Client: The target is acylphosphatase from Enterobacteriaceae: MAIDTPSGVQLRIRGKVQGVGFRPFVWQLAQQLRLHGDVCNDGDGVVVRLLEEPSQFIAALYQDCPPLARIDSVEHASLIWERAPTDFAIRQSAGGAMTRK

The starting minibinder is: HEEEDEEDERRFDNLDASMLENLINVLKQRLRELGAVTRYSRRLIRRMRRLLRRMKATDSPRRRERLARRAQRTMLRVIRVLRRAKAQ

Folding the sequences together gives this model.
């Protein structure tokens, strides 16, 4: 029986993952693995949301982690997408949206 | 206590049995692709699978968590094998 709403996964990655090119690294992995979703910083780590099952991505994160980065933990949780993402995008935190008010 | 707060948030990674099973399969495939299937790396994969079976068999959340941590440490050893094989 097909499910009408797509399920996915959210990953929260903590560690030495800021200022070391980590979000572009995540984007490159997503392109290589043909994954859909997004990545952003939210002040408590890097958050990656995926439409697809995450095990290939997690293995690649650890295997190819940039030398200056360190992954201390990866938390995952179920995610229900309202609409299936059609690409993988880097998103900025809401801080930029508040822009100099 | 502060340790309780930190452990609740930082521990984890929610490495449950389903995720671990998928990761084991991915790691095994990557070892094959890099020509890094050896007596040592096969032992690591077998250990991860044994830990997975024990995680599935226990009713104790604390024992399950301990087993998951051991599986994660074993996974990191497999990752080190993969990194060496790719860099060499």
């Amino acid at each position: 029986m097909a499910i009408d709403t797509p399920s996915g996964v959210q990953l929260r990655i903590r560690g030495k993952v800021q200022g070391v090119g980590f979000r572009p690294f995540v984007w490159q992995l997503a392109q290589q693995l043909r994954l859909h979703g997004d990545v952003c910083n939210d002040g408590d780590g890097v958050v990656v949301r995926l439409l697809e099952e995450p095990s290939q991505f997690i293995a690649a994160l650890y295997q190819d982690c940039p030398p200056l980065a360190r992954i201390d933990s990866v938390e995952h949780a179920s995610l229900i997408w309202e609409r299936a993402p059609t690409d993988f995008a880097i998103r900025q935190s809401a801080g930029g949206a508040m822009t100099r008010k | 206590h502060e340790e309780e707060d930190e452990e609740d948030e930082r521990r984890f990674d929610n490495l449950d049995a389903s995720m671990l099973e998928n990761l084991i399969n991915v790691l095994k495939q990557r070892l094959r692709e890099l020509g890094a299937v050896t007596r040592y790396s096969r032992r690591l994969i077998r250990r991860m699978r044994r830990l997975l079976r024990r995680m599935k068999a226990t009713d104790s959340p604390r024992r399950r968590e301990r087993l998951a941590r051991r599986a994660q440490r074993t996974m990191l050893r497999v990752i080190r094998v993969l990194r060496r094989a790719k860099a060499q």

Consultant: All structures and binding effects here come from computation rather than measurement.

Client: What do the binder mutations D13->P, in a loop, and R30->V, in helix 1, do?

Consultant: They are expected to hurt badly. D13 only grazes target V74, but R30 lies against target A59 and A60 and hydrogen-bonds to Q63. Valine cannot make that bond, and proline restricts the loop. Either may explain why the variant has no reliable placement.

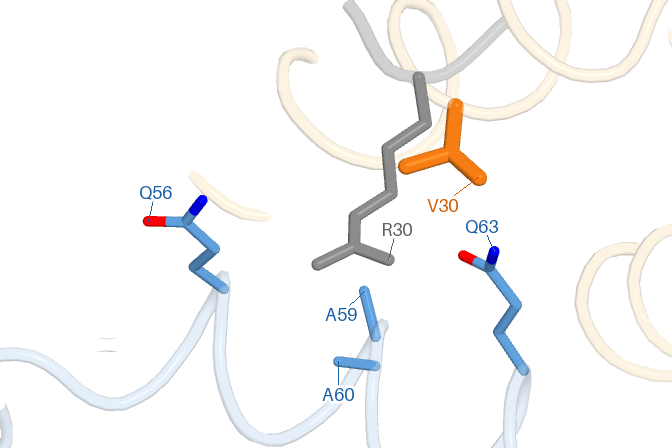
R30->V, with the old side chain gray, the new one orange, and target Q56, A59, A60 and Q63 blue. These views use one predicted model apiece and draw its polar contacts as dashes; the text counts only contacts that most of the models share.

Client: What about D16->Y in the loop with I79->L in helix 3?

Consultant: This variant falls far behind in the prediction. In the parent, D16 brushes target H76, while I79 rests on target Y62 and Q63. Added loop bulk or leucine's different branching could spoil the fit, but no trustworthy complex emerges to show which.

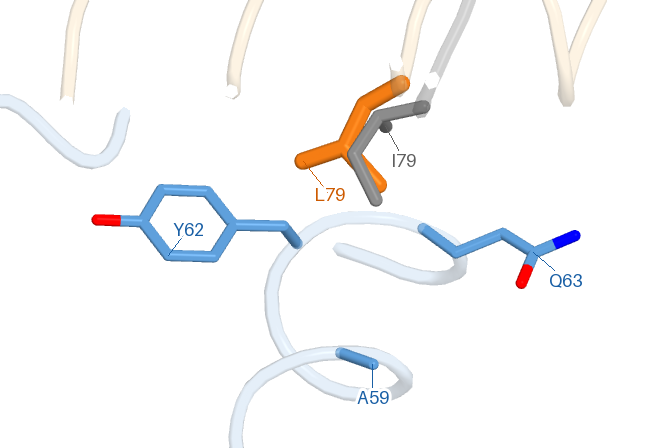
I79->L beside target A59, Y62 and Q63.

Client: And L27->F in helix 1 with I79->V?

Consultant: It performs about the same in silico, so the parent stays. F27 engages target A59, which leucine hardly reached, while the smaller V79 keeps target Y62 but loses Q63. The binder shifts: its F12 meets target Q10, L11 and R12, while packing on target E53 and S55 is reduced. Gains and losses may cancel.

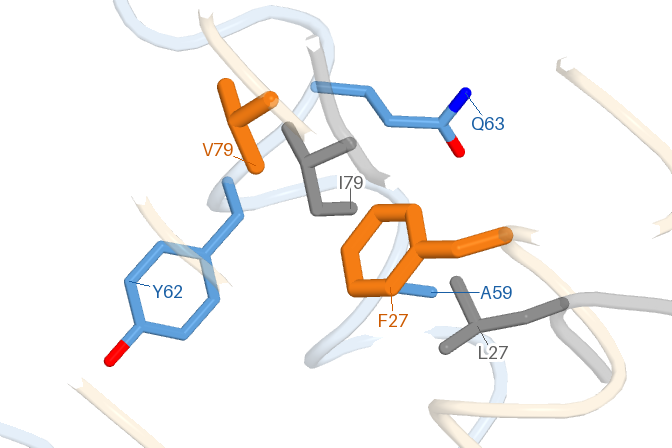
I79->V and L27->F with target A59, Y62 and Q63.

Client: How do F12->H in the loop and M19->L in helix 1 fare?

Consultant: They come out far ahead in the prediction, and this variant becomes the parent. L19 keeps methionine's contacts with target P54, I58 and H76 and adds S55. H12 has no stable contact, where F12 skimmed target V74 and E75. Branched leucine may fit more snugly, though neither mutation is isolated. The gain comes despite binder D13 approaching the similarly charged target E75.

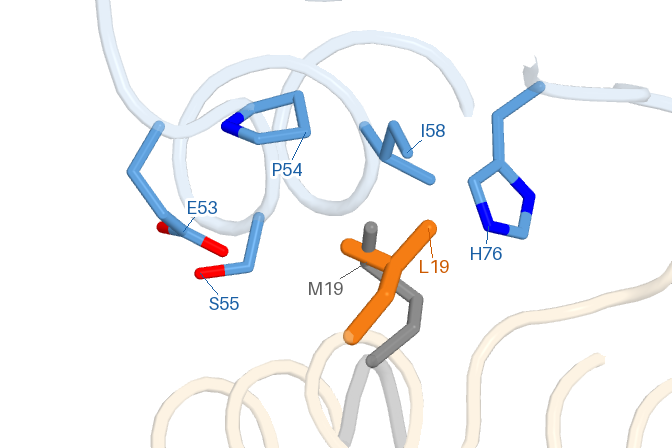
M19->L among target E53, P54, S55, I58 and H76.

Client: What happens with L19->S and L23->Q, both in helix 1?

Consultant: The result is a much poorer predicted binder, with no dependable pose. Both leucines cover target S55 and I58, and polar replacements probably suit the hydrophobic I58 poorly.

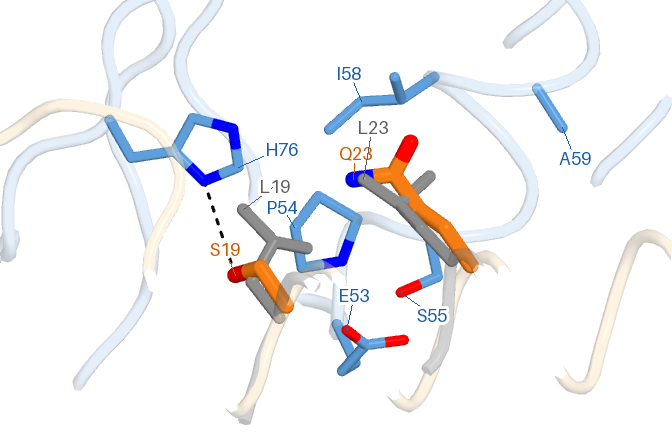
L19->S and L23->Q near target P54, S55, I58 and H76.

Client: And R30->M with I79->M?

Consultant: The pair underperforms heavily in silico. M30 touches target A59 and Q63 but gives up arginine's A60 contact and Q63 hydrogen bond. M79 keeps target Y62 and adds A59, and binder K86 gains packing on Q63. The lost bond may outweigh these additions, or flexible methionine may fit position 79 less well.

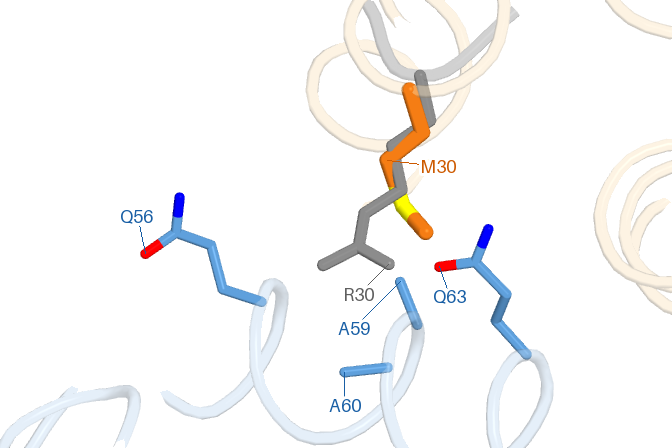
R30->M beside target Q56, A59, A60 and Q63.

Client: What about L23->F with L76->V in helix 3?

Consultant: That is expected to hurt greatly. F23 retains target S55 and I58, adding A59 and a backbone hydrogen bond to S55. However, the shorter V76 loses target Y62, binder N14 loses its backbone bond to target H76, and binder L19 leaves S55. A local gain seems to cost fit elsewhere.

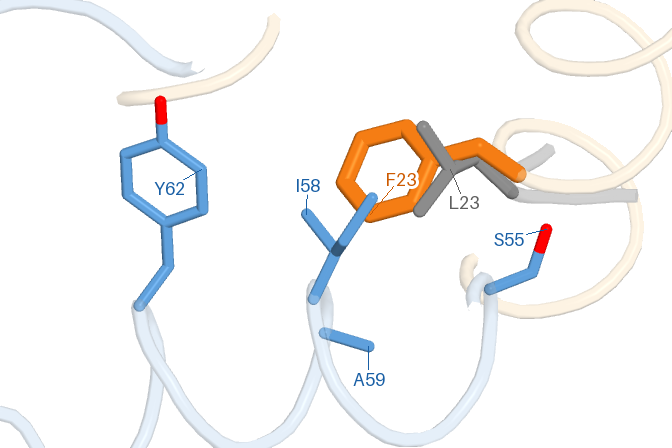
L23->F with target S55, I58, A59 and Y62.

Client: Suppose R30->V is paired with M75->I in helix 3?

Consultant: The prediction puts it far behind, without a convincing placement. Valine again removes the group that bonds to target Q63, while isoleucine reshapes a side chain resting on target Y62. Suspicion falls on losing R30, although it never changes alone.

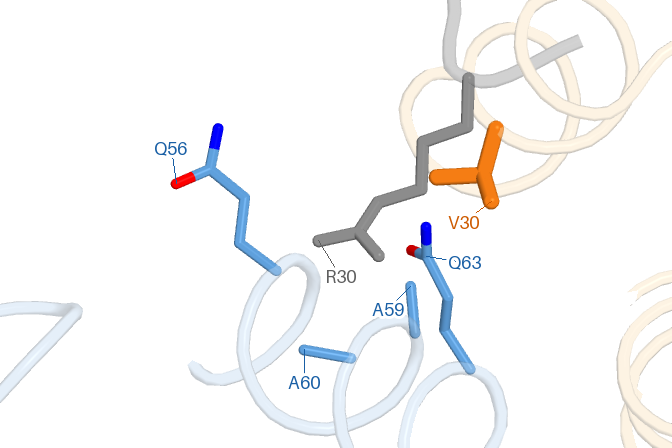
R30->V near target Q56, A59, A60 and Q63.

Client: How about L76->Y and I79->Y?

Consultant: They make a far poorer predicted binder. Both parent residues sit against target Y62, and two bulky rings might crowd it, though the pose is too uncertain to confirm that.

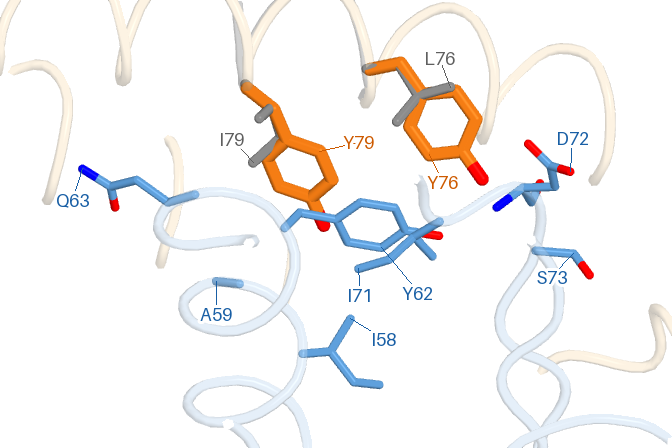
I79->Y and L76->Y, overlaid on the parent's pose, near target I58, A59, Y62 and Q63.

Client: What do N14->T in the loop and N22->R in helix 1 do?

Consultant: They come out roughly level in the prediction and are not kept. R22 replaces a hydrogen bond to target E53 with a salt bridge, while T14 loses the backbone bond to target H76. The charge pairing may offset the looser loop.

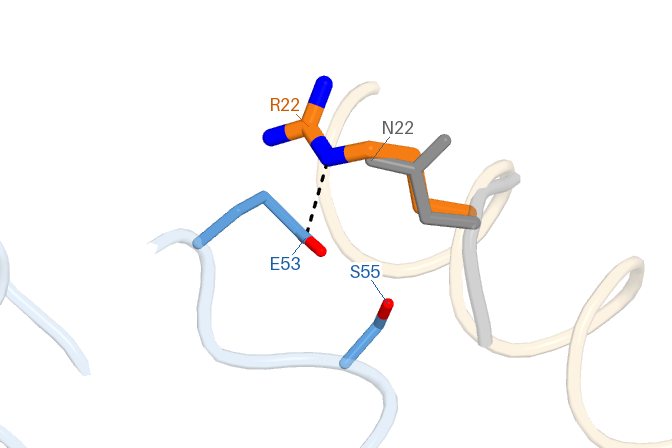
N22->R beside target E53 and S55.

Client: And Q72->M with R83->F, both in helix 3?

Consultant: This variant underperforms severely in silico and finds no clear pose. In the parent, Q72 hydrogen-bonds to target Y62, and R83 to the target backbone at Y62, Q63 and C65. Phenylalanine cannot donate those bonds at the end of the target helix, a plausible cost.

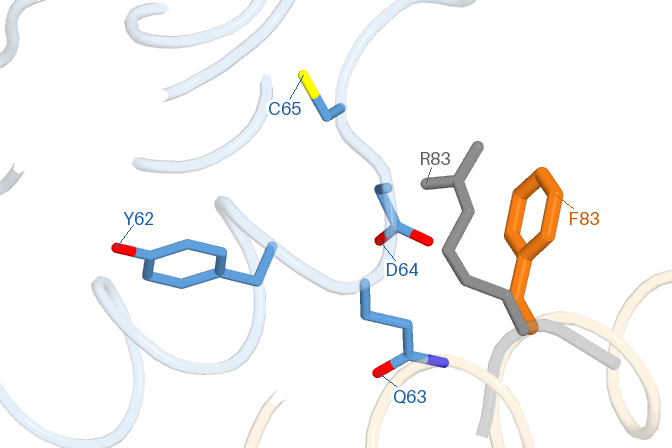
R83->F with target Y62, Q63, D64 and C65.

Client: What about Q72->F with L76->M?

Consultant: It strongly outperforms the parent in silico and takes its place. F72 trades the hydrogen bond to target Y62 for packing, and M76 maintains contact with that tyrosine. An aromatic ring and a pliable methionine may enclose it better, though their contributions cannot be separated. Binder D13 also leaves the like-charged target E75, while binder L19 loses target P54.

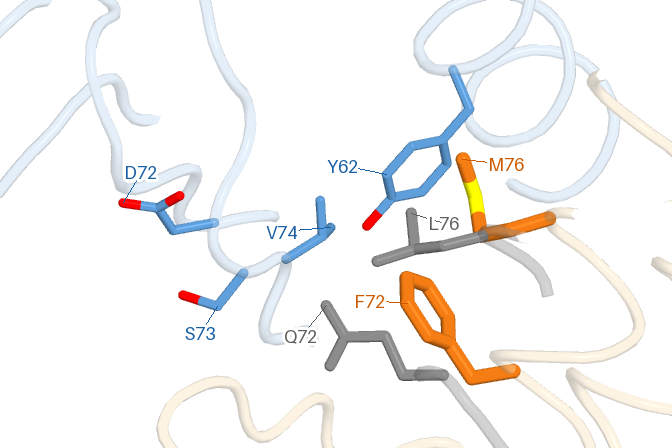
Q72->F and L76->M near target Y62, D72, S73 and V74.

Client: How do L19->F and R83->K compare?

Consultant: They land far behind in the prediction. F19 keeps target H76 and picks up P54 but loses S55 and I58. K83 still touches target Q63, without arginine's bonds to the Y62 and Q63 backbone. Either loss could matter, and a new backbone bond from binder L23 to target S55 apparently cannot compensate.

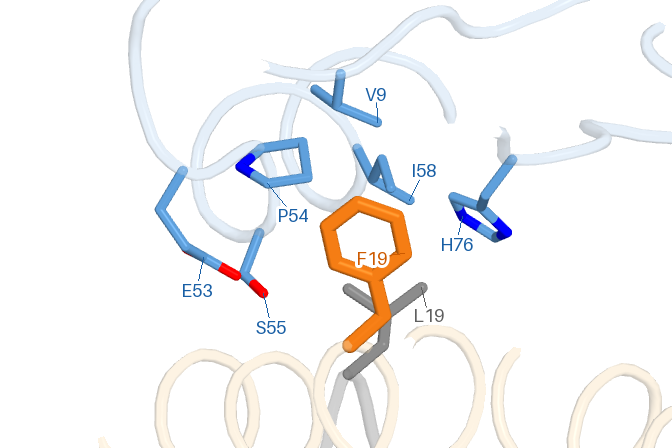
L19->F among target P54, S55, I58 and H76.

Client: And N22->E with L27->Y?

Consultant: These are expected to hurt substantially, and no credible pose results. Glutamate puts a negative charge where N22 hydrogen-bonded to target E53, suggesting repulsion. Tyrosine adds bulk where L27 scarcely met target A59.

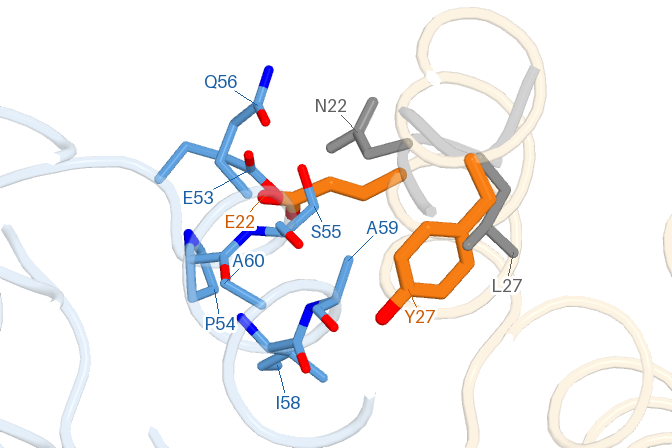
N22->E and L27->Y, overlaid on the parent's pose, near target E53, S55 and A59.

Client: What about the loop mutations H12->Y and N14->T?

Consultant: The variant is a poorer predicted binder. Position 12 remains peripheral, moving from target S73 and E75 toward H76. T14 only brushes target H76, where N14 packed and hydrogen-bonded, which seems the likelier cost.

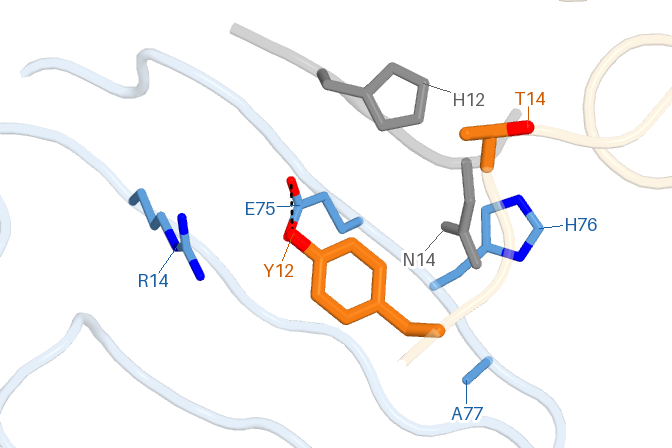
H12->Y and N14->T, with the parent overlaid on the new pose, near target R14, E75, H76 and A77.

Client: And N14->T with V37->D, another loop position?

Consultant: It underperforms by a wide margin in silico. T14 again loses the bonds to target H76, and just skims S73 and V74. Binder position 37 has no lasting target contact before or after, so the contacts don't explain the size of the drop.

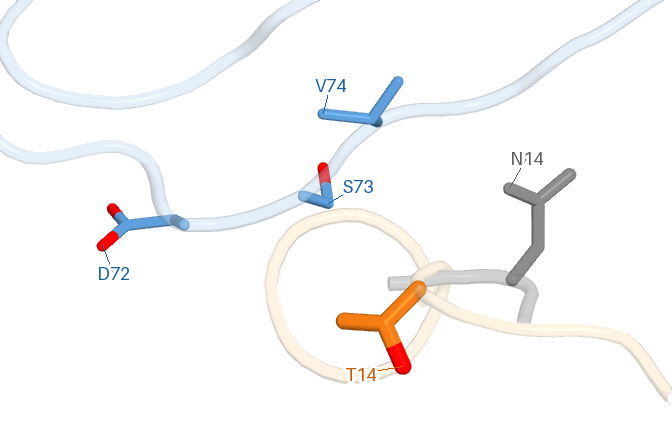
N14->T, with the parent overlaid on the new pose, near target D72, S73 and V74.

Client: Which design is best overall?

Consultant: The variant carrying F12->H, M19->L, Q72->F and L76->M is a far better predicted binder than the start, with a confidently modelled interface. Its sequence is: HEEEDEEDERRHDNLDASLLENLINVLKQRLRELGAVTRYSRRLIRRMRRLLRRMKATDSPRRRERLARRAFRTMMRVIRVLRRAKAQ

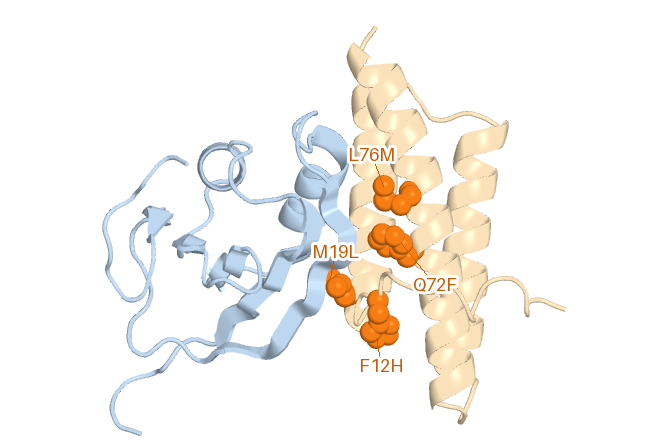
The final complex, with the target pale blue, the binder pale orange and side chains differing from the start as orange spheres.

Client: What does this target want from a binder?

Consultant: The predictions favor nonpolar packing along the target helix, bordered by polar bonds. Binder L19 and L23 cover target S55 and I58, with V26 alongside. Binder F72, M75, M76 and I79 surround target Y62, and L82 meets Q63.

At the edges, they favor binder N14 bonding to target H76, asparagine or arginine at 22 facing target E53, R30 bonding to target Q63, and R83 reaching the target backbone. Binder K86 pairs with target D64.

Because the mutations come in pairs, the cautions are inferences. The predictions argue against polar or aromatic residues at binder positions 19 and 23, an acid at 22, valine at 76, paired tyrosines at 76 and 79, and replacing R30 or R83.